The target was the SPOR domain of the Escherichia coli cell division protein FtsN: KKDERRWMVQCGSFRGAEQAETVRAQLAFEGFDSKITTNNGWNRVVIGPVKGKENADSTLNRLKMAGHTNCIRLA

The starting design was an antibody Fv, with VH and VL each numbered sequentially: VH: EVQLVQSGAEVKKPGSSVKVSCKASGGTESDSYVSWVRQAPGQGLEWMGVISTFFRTANYAQKFQGRVTITADESTSTAYMELSSLRSEDTAVYYCARRVFTPGGDPDFYWGQGTLVTVSS VL: NFMLTQPHSVSESPGKTVTISCTRSSGNIADLMVQWYQQRPGSAPTTVIYEDNKRPSGVPDRFSGSIDSSSNSASLTISGLKTEDEADYYCQSGDFNKLYAVFGGGTKLTVL

Predicted complex (target, then binder):
């Protein structure tokens, strides 16, 4: 049965906004649409929402192929 | 409520290996980081390594590089730490610690009860 | 890499305030998240501060964390000290982007 939940994929937490923007720009160049969310002074690079676990896993595998191996999936 | 339950105490000979398990009860669907930390008698906490549970990407403290392997099994919600080529200096309590991310809320933090590994001839 | 240095011990009377320092040897303390752990005798550690200054659910608000870039240090402050606060306290700094952590040597807090 297919998972219909919305997942987010987080690709880093950075104290500096410039560090987060660098990652966001690189992801954009590689075809990933991401946003920066800030909470408690930490800037997080987030992709999504992505519908279903299979699509989230596919997104993570594409990120791995592009060299982004420390992203995590959030339900 | 999530609890981390570790495998029981072990007595090992020098040169052998030990594999400690850390099972999360209560389940969680979000990815987490599972760290392994040890504490020798009368000493402080020493970080050994961490694993990202989805990618199963692990990184180890330089001191343990080559002797430690950290793995995770998503189907059983269990993480493992294996330390090889044991020495008497490896006698310690080994802890797992898990940071679980929750949607829209603060992350949850859990520590296992600890596993005593005694290395003696 | 870097080291985190804590005082070996601190003591203070019930009802008073204590501050435990955690000084980073190189690089900037503010670049990485700092956690604080409490370990009572004979027990597993518990997390009392994460992300520099946030408290997990169930941790009393008399526990607070702070960062001081000028001294390149983090601090755990415990106000209204109680005898139950007698424990070892560890700071930990970690780079979640690169999956590593460094622990301070620990501080024994005695409540007299």
């Amino acid at each position: 049965k297919k998972d219909e939940r919305r997942w987010m994929v987080q690709c880093g937490s950075f104290r500096g906004a410039e560090q987060a923007e660098t990652v966001r720009a690189q992801l954009a160049f590689e075809g990933f649409d991401s946003k920066i969310t800030t909470n408690n002074g930490w800037n997080r690079v987030v992709i999504g929402p992505v519908k279903g676990k299979e699509n989230a896993d596919s997104t993570l595998n594409r990120l791995k192929m592009a060299g982004h191996t420390n992203c995590i999936r959030l339900a | 409520e999530v609890q981390l339950v570790q495998s029981g105490a072990e007595v090992k000979k020098p040169g052998s290996s030990v594999k400690v398990s850390c099972k999360a009860s209560g389940g969680t669907e979000s990815d987490s980081y599972v760290s392994w930390v040890r504490q020798a008698p009368g000493q402080g906490l020493e970080w050994m390594g961490v694993i990202s549970t989805f990618f199963r990407t692990a990184n180890y403290a330089q001191k343990f590089q080559g002797r430690v392997t950290i793995t995770a099994d998503e189907s059983t919600s269990t993480a493992y730490m294996e330390l090889s080529s044991l020495r008497s200096e490896d006698t310690a309590v080994y802890y797992c610690a898990r940071r679980v991310f929750t949607p829209g809320g603060d992350p949850d933090f859990y520590w296992g009860q600890g596993t005593l590994v005694t290395v003696s001839s | 890499n870097f080291m985190l240095t804590q005082p070996h011990s601190v003591s203070e009377s019930p009802g008073k305030t204590v501050t435990i320092s955690c000084t980073r040897s190189s690089g900037n303390i503010a670049d990485l998240m700092v956690q604080w752990y409490q370990q009572r005798p004979g027990s597993a550690p518990t997390t009392v501060i994460y992300e520099d200054n946030k408290r997990p659910s169930g941790v009393p608000d008399r526990f607070s964390g702070s960062i001081d870039s000028s001294s390149n240090s983090a601090s755990l402050t415990i106000s209204g000290l109680k005898t139950e606060d007698e424990a070892d306290y560890y700071c930990q700094s970690g780079d979640f982007n690169k999956l590593y952590a460094v622990f301070g040597g620990g501080t024994k807090l005695t409540v007299l």

All structures and binding outcomes here were predicted by computation, and none was measured.

The first mutant altered the binder by VH F54Y + VL M33P, and its predicted grip on FtsN stayed about the same. It added a hydroxyl in CDR-H2 and a rigid proline in CDR-L1. Neither it nor the start could be placed reliably on the target, and the start remained the working design.

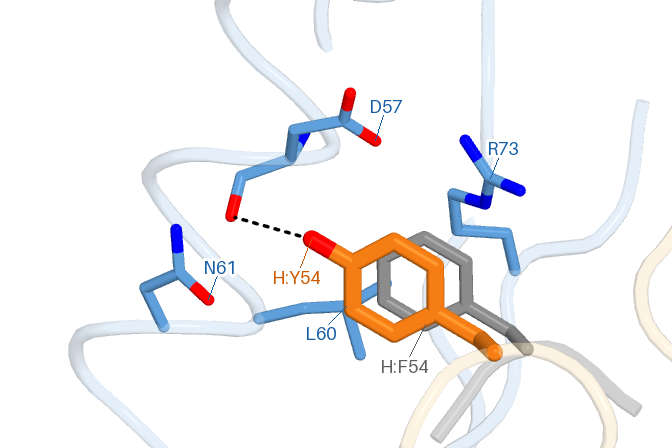
VH F54Y is shown with the old side chain gray, the new one orange, and FtsN Asp57, Leu60, Asn61 and Arg73 blue. Here and below, any dashes link polar atoms that lie close in one sampled model; only those that persist from model to model count as bonds in the text.

Judged against the working design, VH F55N + VH P103I + VL A30Q + VL L99G diminished predicted binding. Four loops changed together, losing an aromatic ring, a proline and a leucine among them. With no dependable pose, contacts could not explain the decline.

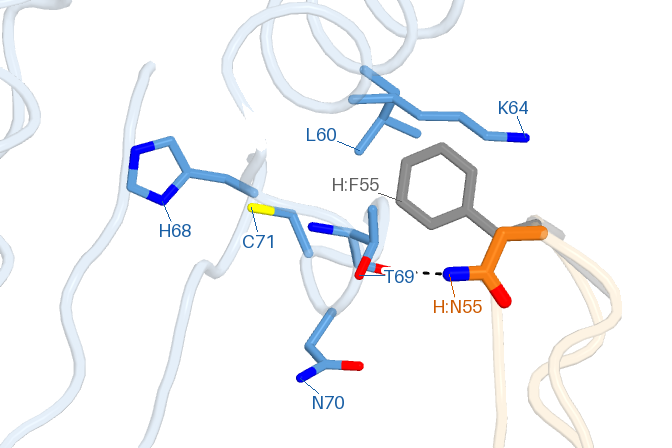
VH F55N is shown with FtsN Leu60, Lys64, Thr69 and Cys71.

For the VH E29M + VH P103F + VL N97H mutant, computed binding strength shrank. CDR-H1 lost a negative charge and CDR-H3 gained a bulky ring, but where these sat on FtsN remained uncertain.

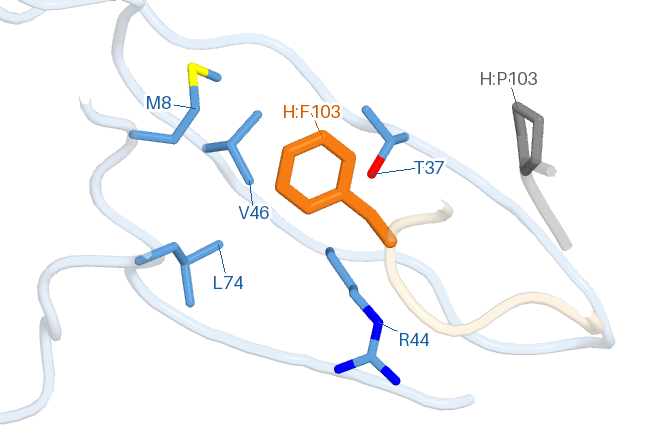
VH P103F is shown near FtsN Met8, Arg44 and Leu74, with the old binder laid onto the new pose.

In silico, the affinity of VH F55M + VL E51L declined relative to the working design. Flexible methionine replaced a CDR-H2 ring, and leucine replaced a CDR-L2 acid. Again, no trustworthy pose emerged to tell us why.

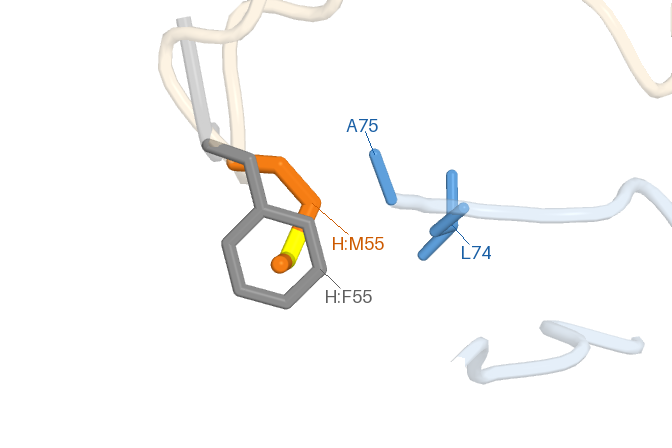
VH F55M is shown near FtsN Leu74 and Ala75, with the old binder laid onto the new pose.

VH F54Y + VH F55Y left the antibody about as good a binder in the model. Hydroxyls on two neighboring CDR-H2 rings did not settle the pose, and the start stayed in place.

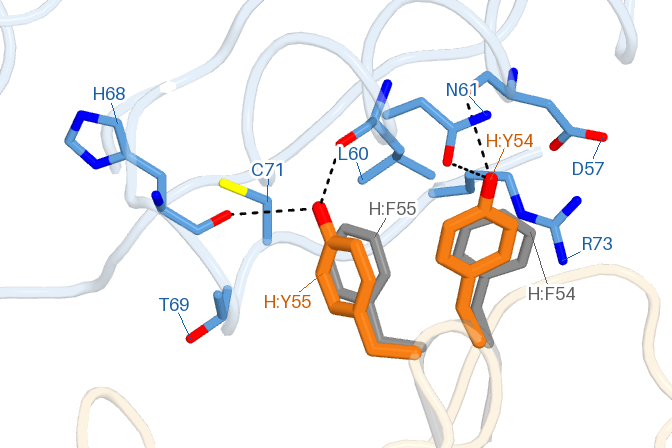
VH F54Y + VH F55Y is shown with FtsN Asp57, Leu60, Thr69 and Arg73.

Next the binder was altered by VH T57V + VL N28S + VL A30G, and its predicted grip tightened. Now we had a pose worth reading. In CDR-H2, VH Val57 rested against FtsN Thr69. In CDR-L1, VL Gly30 grazed FtsN Arg15 and Trp42, while VL Ser28 made no lasting contact. Valine has a methyl where threonine has a hydroxyl, which may have suited that packing, but no mutation was tested alone. This became the working design.

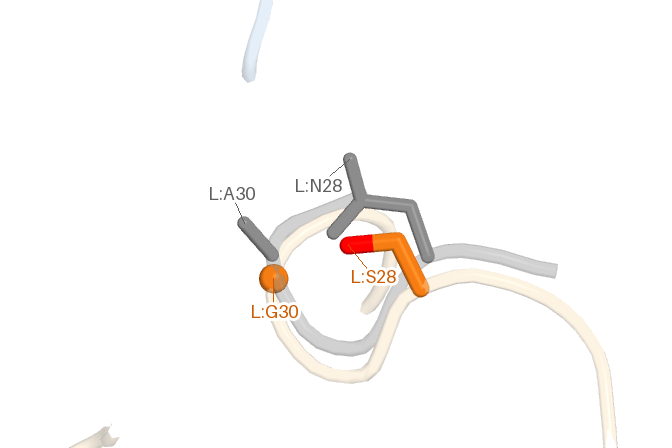
VL N28S + VL A30G is shown, with no FtsN residue close enough to draw.

Against that design, VH E29W + VH D31Y + VH Y33I greatly diminished predicted binding. Consider what these CDR-H1 residues had been doing. VH Glu29 had formed a salt bridge with FtsN Arg5, and VH Asp31 another with FtsN Arg73. VH Tyr33 had packed against the target's Ile72 and hydrogen-bonded to its Asn70 backbone. Removing both acids and that ring together probably cost too much, and the pose became unreliable.

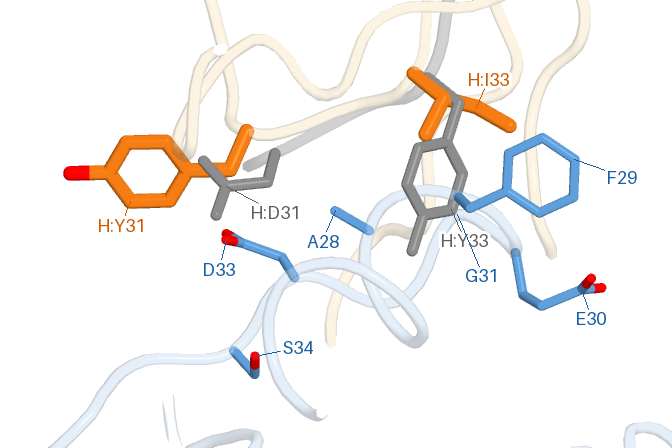
VH D31Y + VH Y33I is shown near FtsN Phe29, Glu30 and Asp33, with the old binder laid onto the new pose.

For VH Y33F + VH S52N, modeled binding strength held about level. VH Phe33 still lay against FtsN Ile72 but, lacking a hydroxyl, lost the bond to the target's Asn70 backbone. In CDR-H2, VH Ser52 had only brushed FtsN Thr69, whereas the longer asparagine hydrogen-bonded to the backbone of FtsN Cys71. Gain and loss may have canceled, and the pair was not kept.

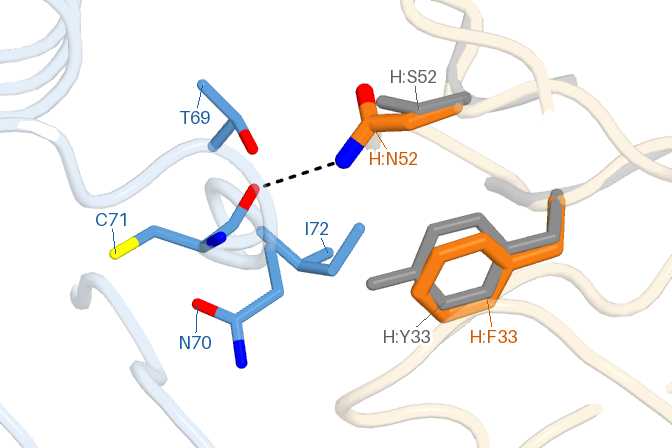
VH Y33F + VH S52N is shown with FtsN Thr69, Asn70, Cys71 and Ile72.

The computed affinity of VH S52N + VH T102W + VL M33Q + VL F96D improved over the working design. VH Asn52 again reached the FtsN Cys71 backbone. VL Gln33 packed against FtsN Trp42 as methionine had, and VL Asp96 in CDR-L3 gained a faint contact with FtsN Asn70. In CDR-H3, VH Trp102 lost threonine's light touch on FtsN Leu74. The new hydrogen bond plausibly helped, though its share could not be separated. All four mutations went forward.

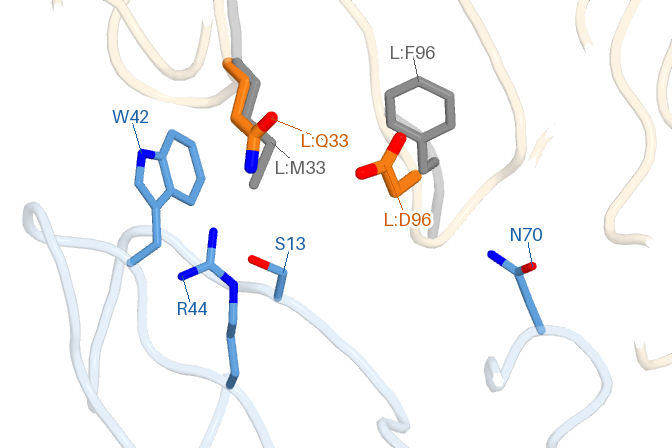
VL M33Q + VL F96D is shown with FtsN Ser13, Trp42, Arg44 and Asn70.

VH S30W + VL D52N left the antibody a weaker predicted binder. VL Asp52 in CDR-L2 had formed a salt bridge with FtsN Arg15, and neutral asparagine merely skimmed FtsN Trp42. VH Trp30, for all its bulk, hardly met the target, much like the serine before it. Elsewhere, the bridge from VH Glu29 to FtsN Arg5 disappeared, while one from VH Glu74 to FtsN Lys53 appeared. The lost arginine pairings seemed the likeliest cause.

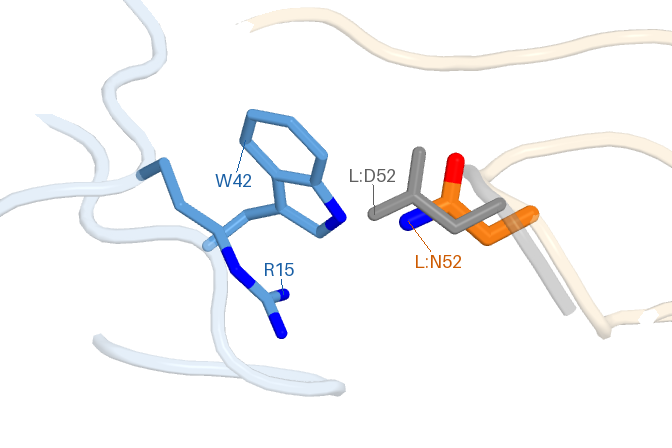
VL D52N is shown with FtsN Arg15 and Trp42.

The binder was then altered by VH E29L + VL Q33L + VL N97L, and its modeled grip loosened sharply. VH Glu29 had paired with FtsN Arg5, and VL Gln33 had leaned on FtsN Trp42. VL Asn97 had packed against the target's Phe14 and hydrogen-bonded to its Ser13 backbone and Asn70. A leucine side chain offers neither charge nor hydrogen bonds, which may be why no clear pose survived.

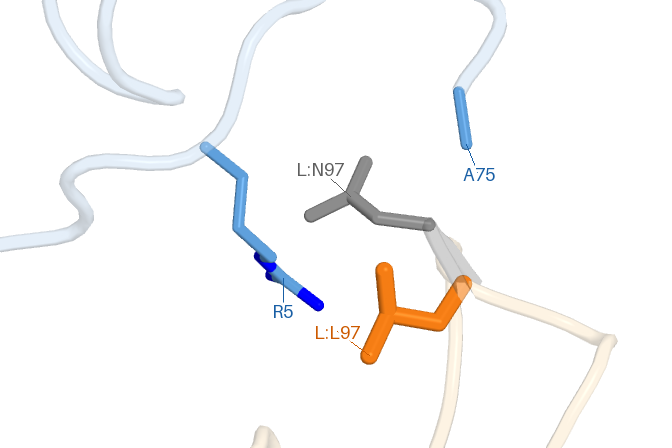
VL N97L is shown near FtsN Arg5 and Ala75, with the old binder laid onto the new pose.

Compared with the working design, VH F54Y + VL Q33P + VL K98R conferred much weaker predicted binding. VH Phe54 had sat against FtsN Leu60 and VL Gln33 against FtsN Trp42, while VL Lys98 had scarcely reached FtsN Asn70. The pose became uncertain, perhaps because a hydroxyl disturbed nonpolar packing or proline distorted CDR-L1. The same tyrosine and proline had made little difference in the first mutant, but there had been no settled interface to lose.

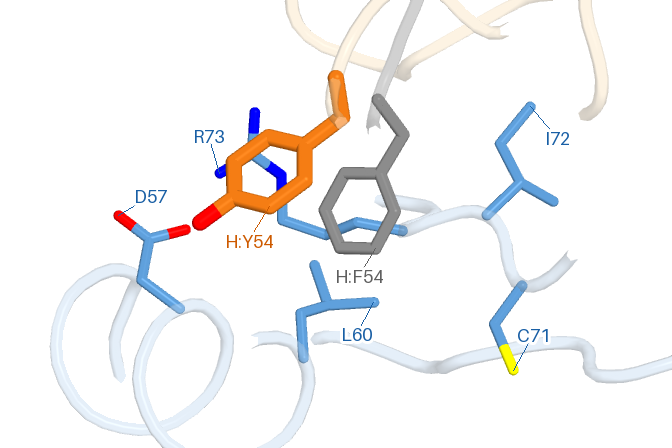
VH F54Y is shown with FtsN Asp57, Leu60, Ile72 and Arg73.

For VH Y33F + VH G104N + VL L32N + VL K54Q, predicted binding strength grew. VH Phe33 packed against FtsN Asn70 as well as Ile72. In CDR-H3, where glycine had made no stable contact, the VH Asn104 backbone hydrogen-bonded to FtsN Arg44, which also gained a salt bridge from VH Asp106. VL Gln54 kept lysine's packing on FtsN Asn40 and added a hydrogen bond, though neighboring VL residues lost theirs to it. VL Asn32 gave up a marginal contact with FtsN Trp42. The gains apparently outweighed the losses, and this became the working design.

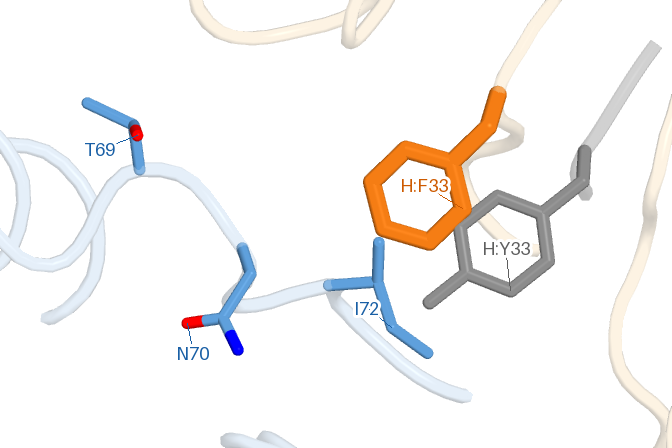
VH Y33F is shown with FtsN Thr69, Asn70 and Ile72.

In silico, the affinity of VH V57T + VH R99T + VH N104G fell far below the working design's. VH Thr57 still met FtsN Thr69 but lost valine's contact with FtsN Lys64, and VH Gly104 lost the bond to FtsN Arg44. VH position 99 had no persistent contact either way, so any effect there was presumably indirect. Packing also shifted elsewhere, and no single mutation could be blamed.

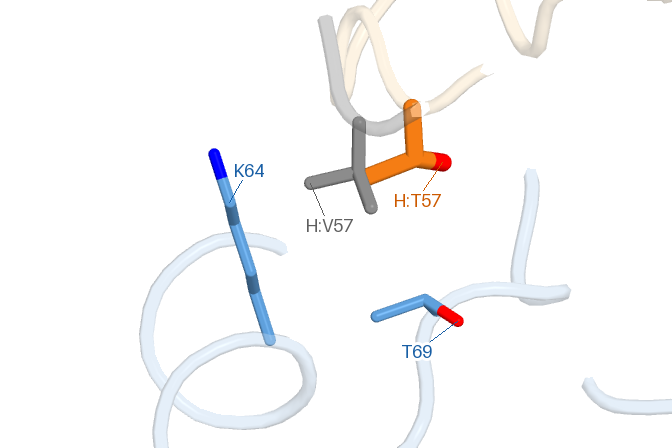
VH V57T is shown with FtsN Lys64 and Thr69.

VH F33Y + VH N104G + VL D96F + VL L99R left a far weaker binder in the prediction. VH Tyr33 and VL Arg99 gained hydrogen bonds to the FtsN backbone at Asn70 and Thr69, respectively, and VH Gly104 bonded to FtsN Asn39 instead of Arg44. However, VL Phe96 lost aspartate's contacts with FtsN Phe14 and Asn70, and CDR-H2 lost bonds to FtsN Thr69 and Lys64. The new hydrogen bonds may have come at the expense of better ones.

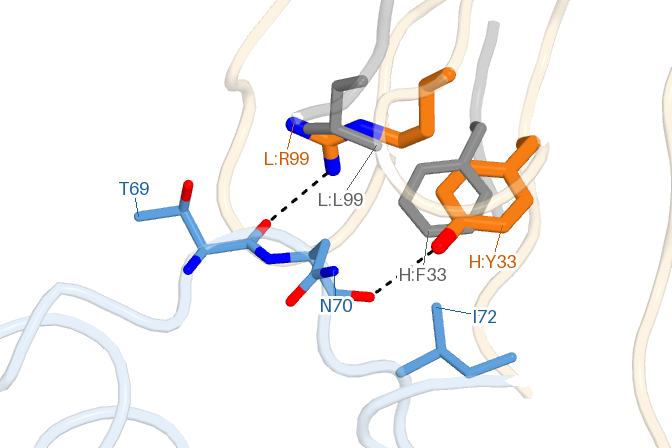
VH F33Y + VL L99R is shown with FtsN Thr69, Asn70 and Ile72.

The binder was altered by VH D31Y + VH F55Q, and its predicted grip tightened. VH Gln55 kept phenylalanine's packing against FtsN Leu60, Lys64 and Thr69, and added hydrogen bonds to the target backbone at Leu60, His68 and Cys71. Glutamine may have combined reach and polarity as asparagine, methionine and tyrosine did not, although those were tried with other mutations and without a reliable pose. VH Tyr31 surrendered all of aspartate's contacts, including the FtsN Arg73 salt bridge, while CDR-H3 gained contacts with FtsN Ala75. Glutamine looked the likelier contributor, but neither mutation was isolated. Both were kept.

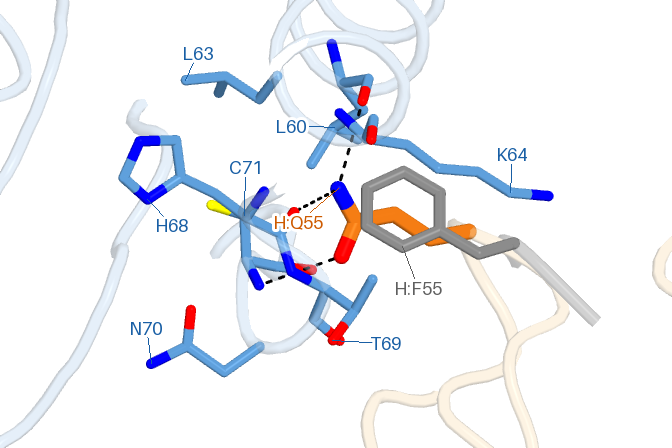
VH F55Q is shown with FtsN Leu60, Lys64, His68, Thr69 and Cys71.

That mutant was the best overall, with a confidently modeled interface and far better predicted binding than the start: VH: EVQLVQSGAEVKKPGSSVKVSCKASGGTESYSFVSWVRQAPGQGLEWMGVINTFQRVANYAQKFQGRVTITADESTSTAYMELSSLRSEDTAVYYCARRVFWPNGDPDFYWGQGTLVTVSS VL: NFMLTQPHSVSESPGKTVTISCTRSSGSIGDNQVQWYQQRPGSAPTTVIYEDNQRPSGVPDRFSGSIDSSSNSASLTISGLKTEDEADYYCQSGDDNKLYAVFGGGTKLTVL

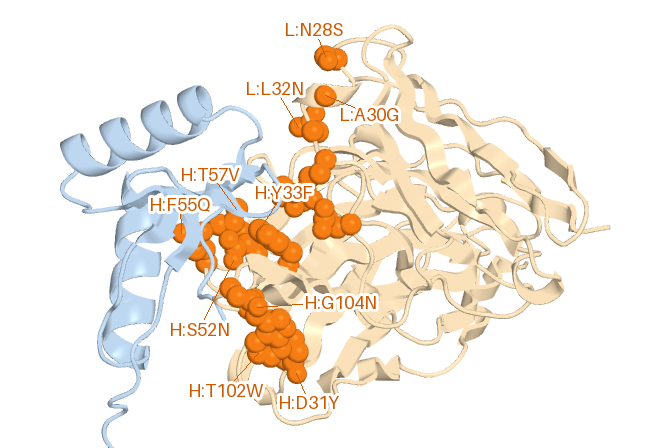
The whole final complex is shown with FtsN pale blue, the binder pale orange, and side chains that differ from the start as orange spheres.

So what did FtsN want from a binder? The predictions favored amides at VH 52 and 55, bonding to the target backbone at Leu60 and between His68 and Cys71. Around them they favored nonpolar packing: phenylalanines at VH 33, 54 and 101 against FtsN Ile72, and valine at VH 57 against FtsN Lys64 and Thr69. Acids at VH 29 and VL 52 paired with FtsN Arg5 and Arg15, whereas the bridge to FtsN Arg73 was dispensable. Polar VL Gln33, Glu51 and Gln54 covered the target's Asn40 and Trp42, and VL Asn97 engaged its Ser13, Phe14 and Asn70.

The predictions went against mutants that neutralized those two acids, put leucine at VL 97, placed proline or leucine at VL 33 in an established interface, or returned VH 104 to glycine. Each of those mutations came with others, so these warnings applied most firmly to the combinations tried.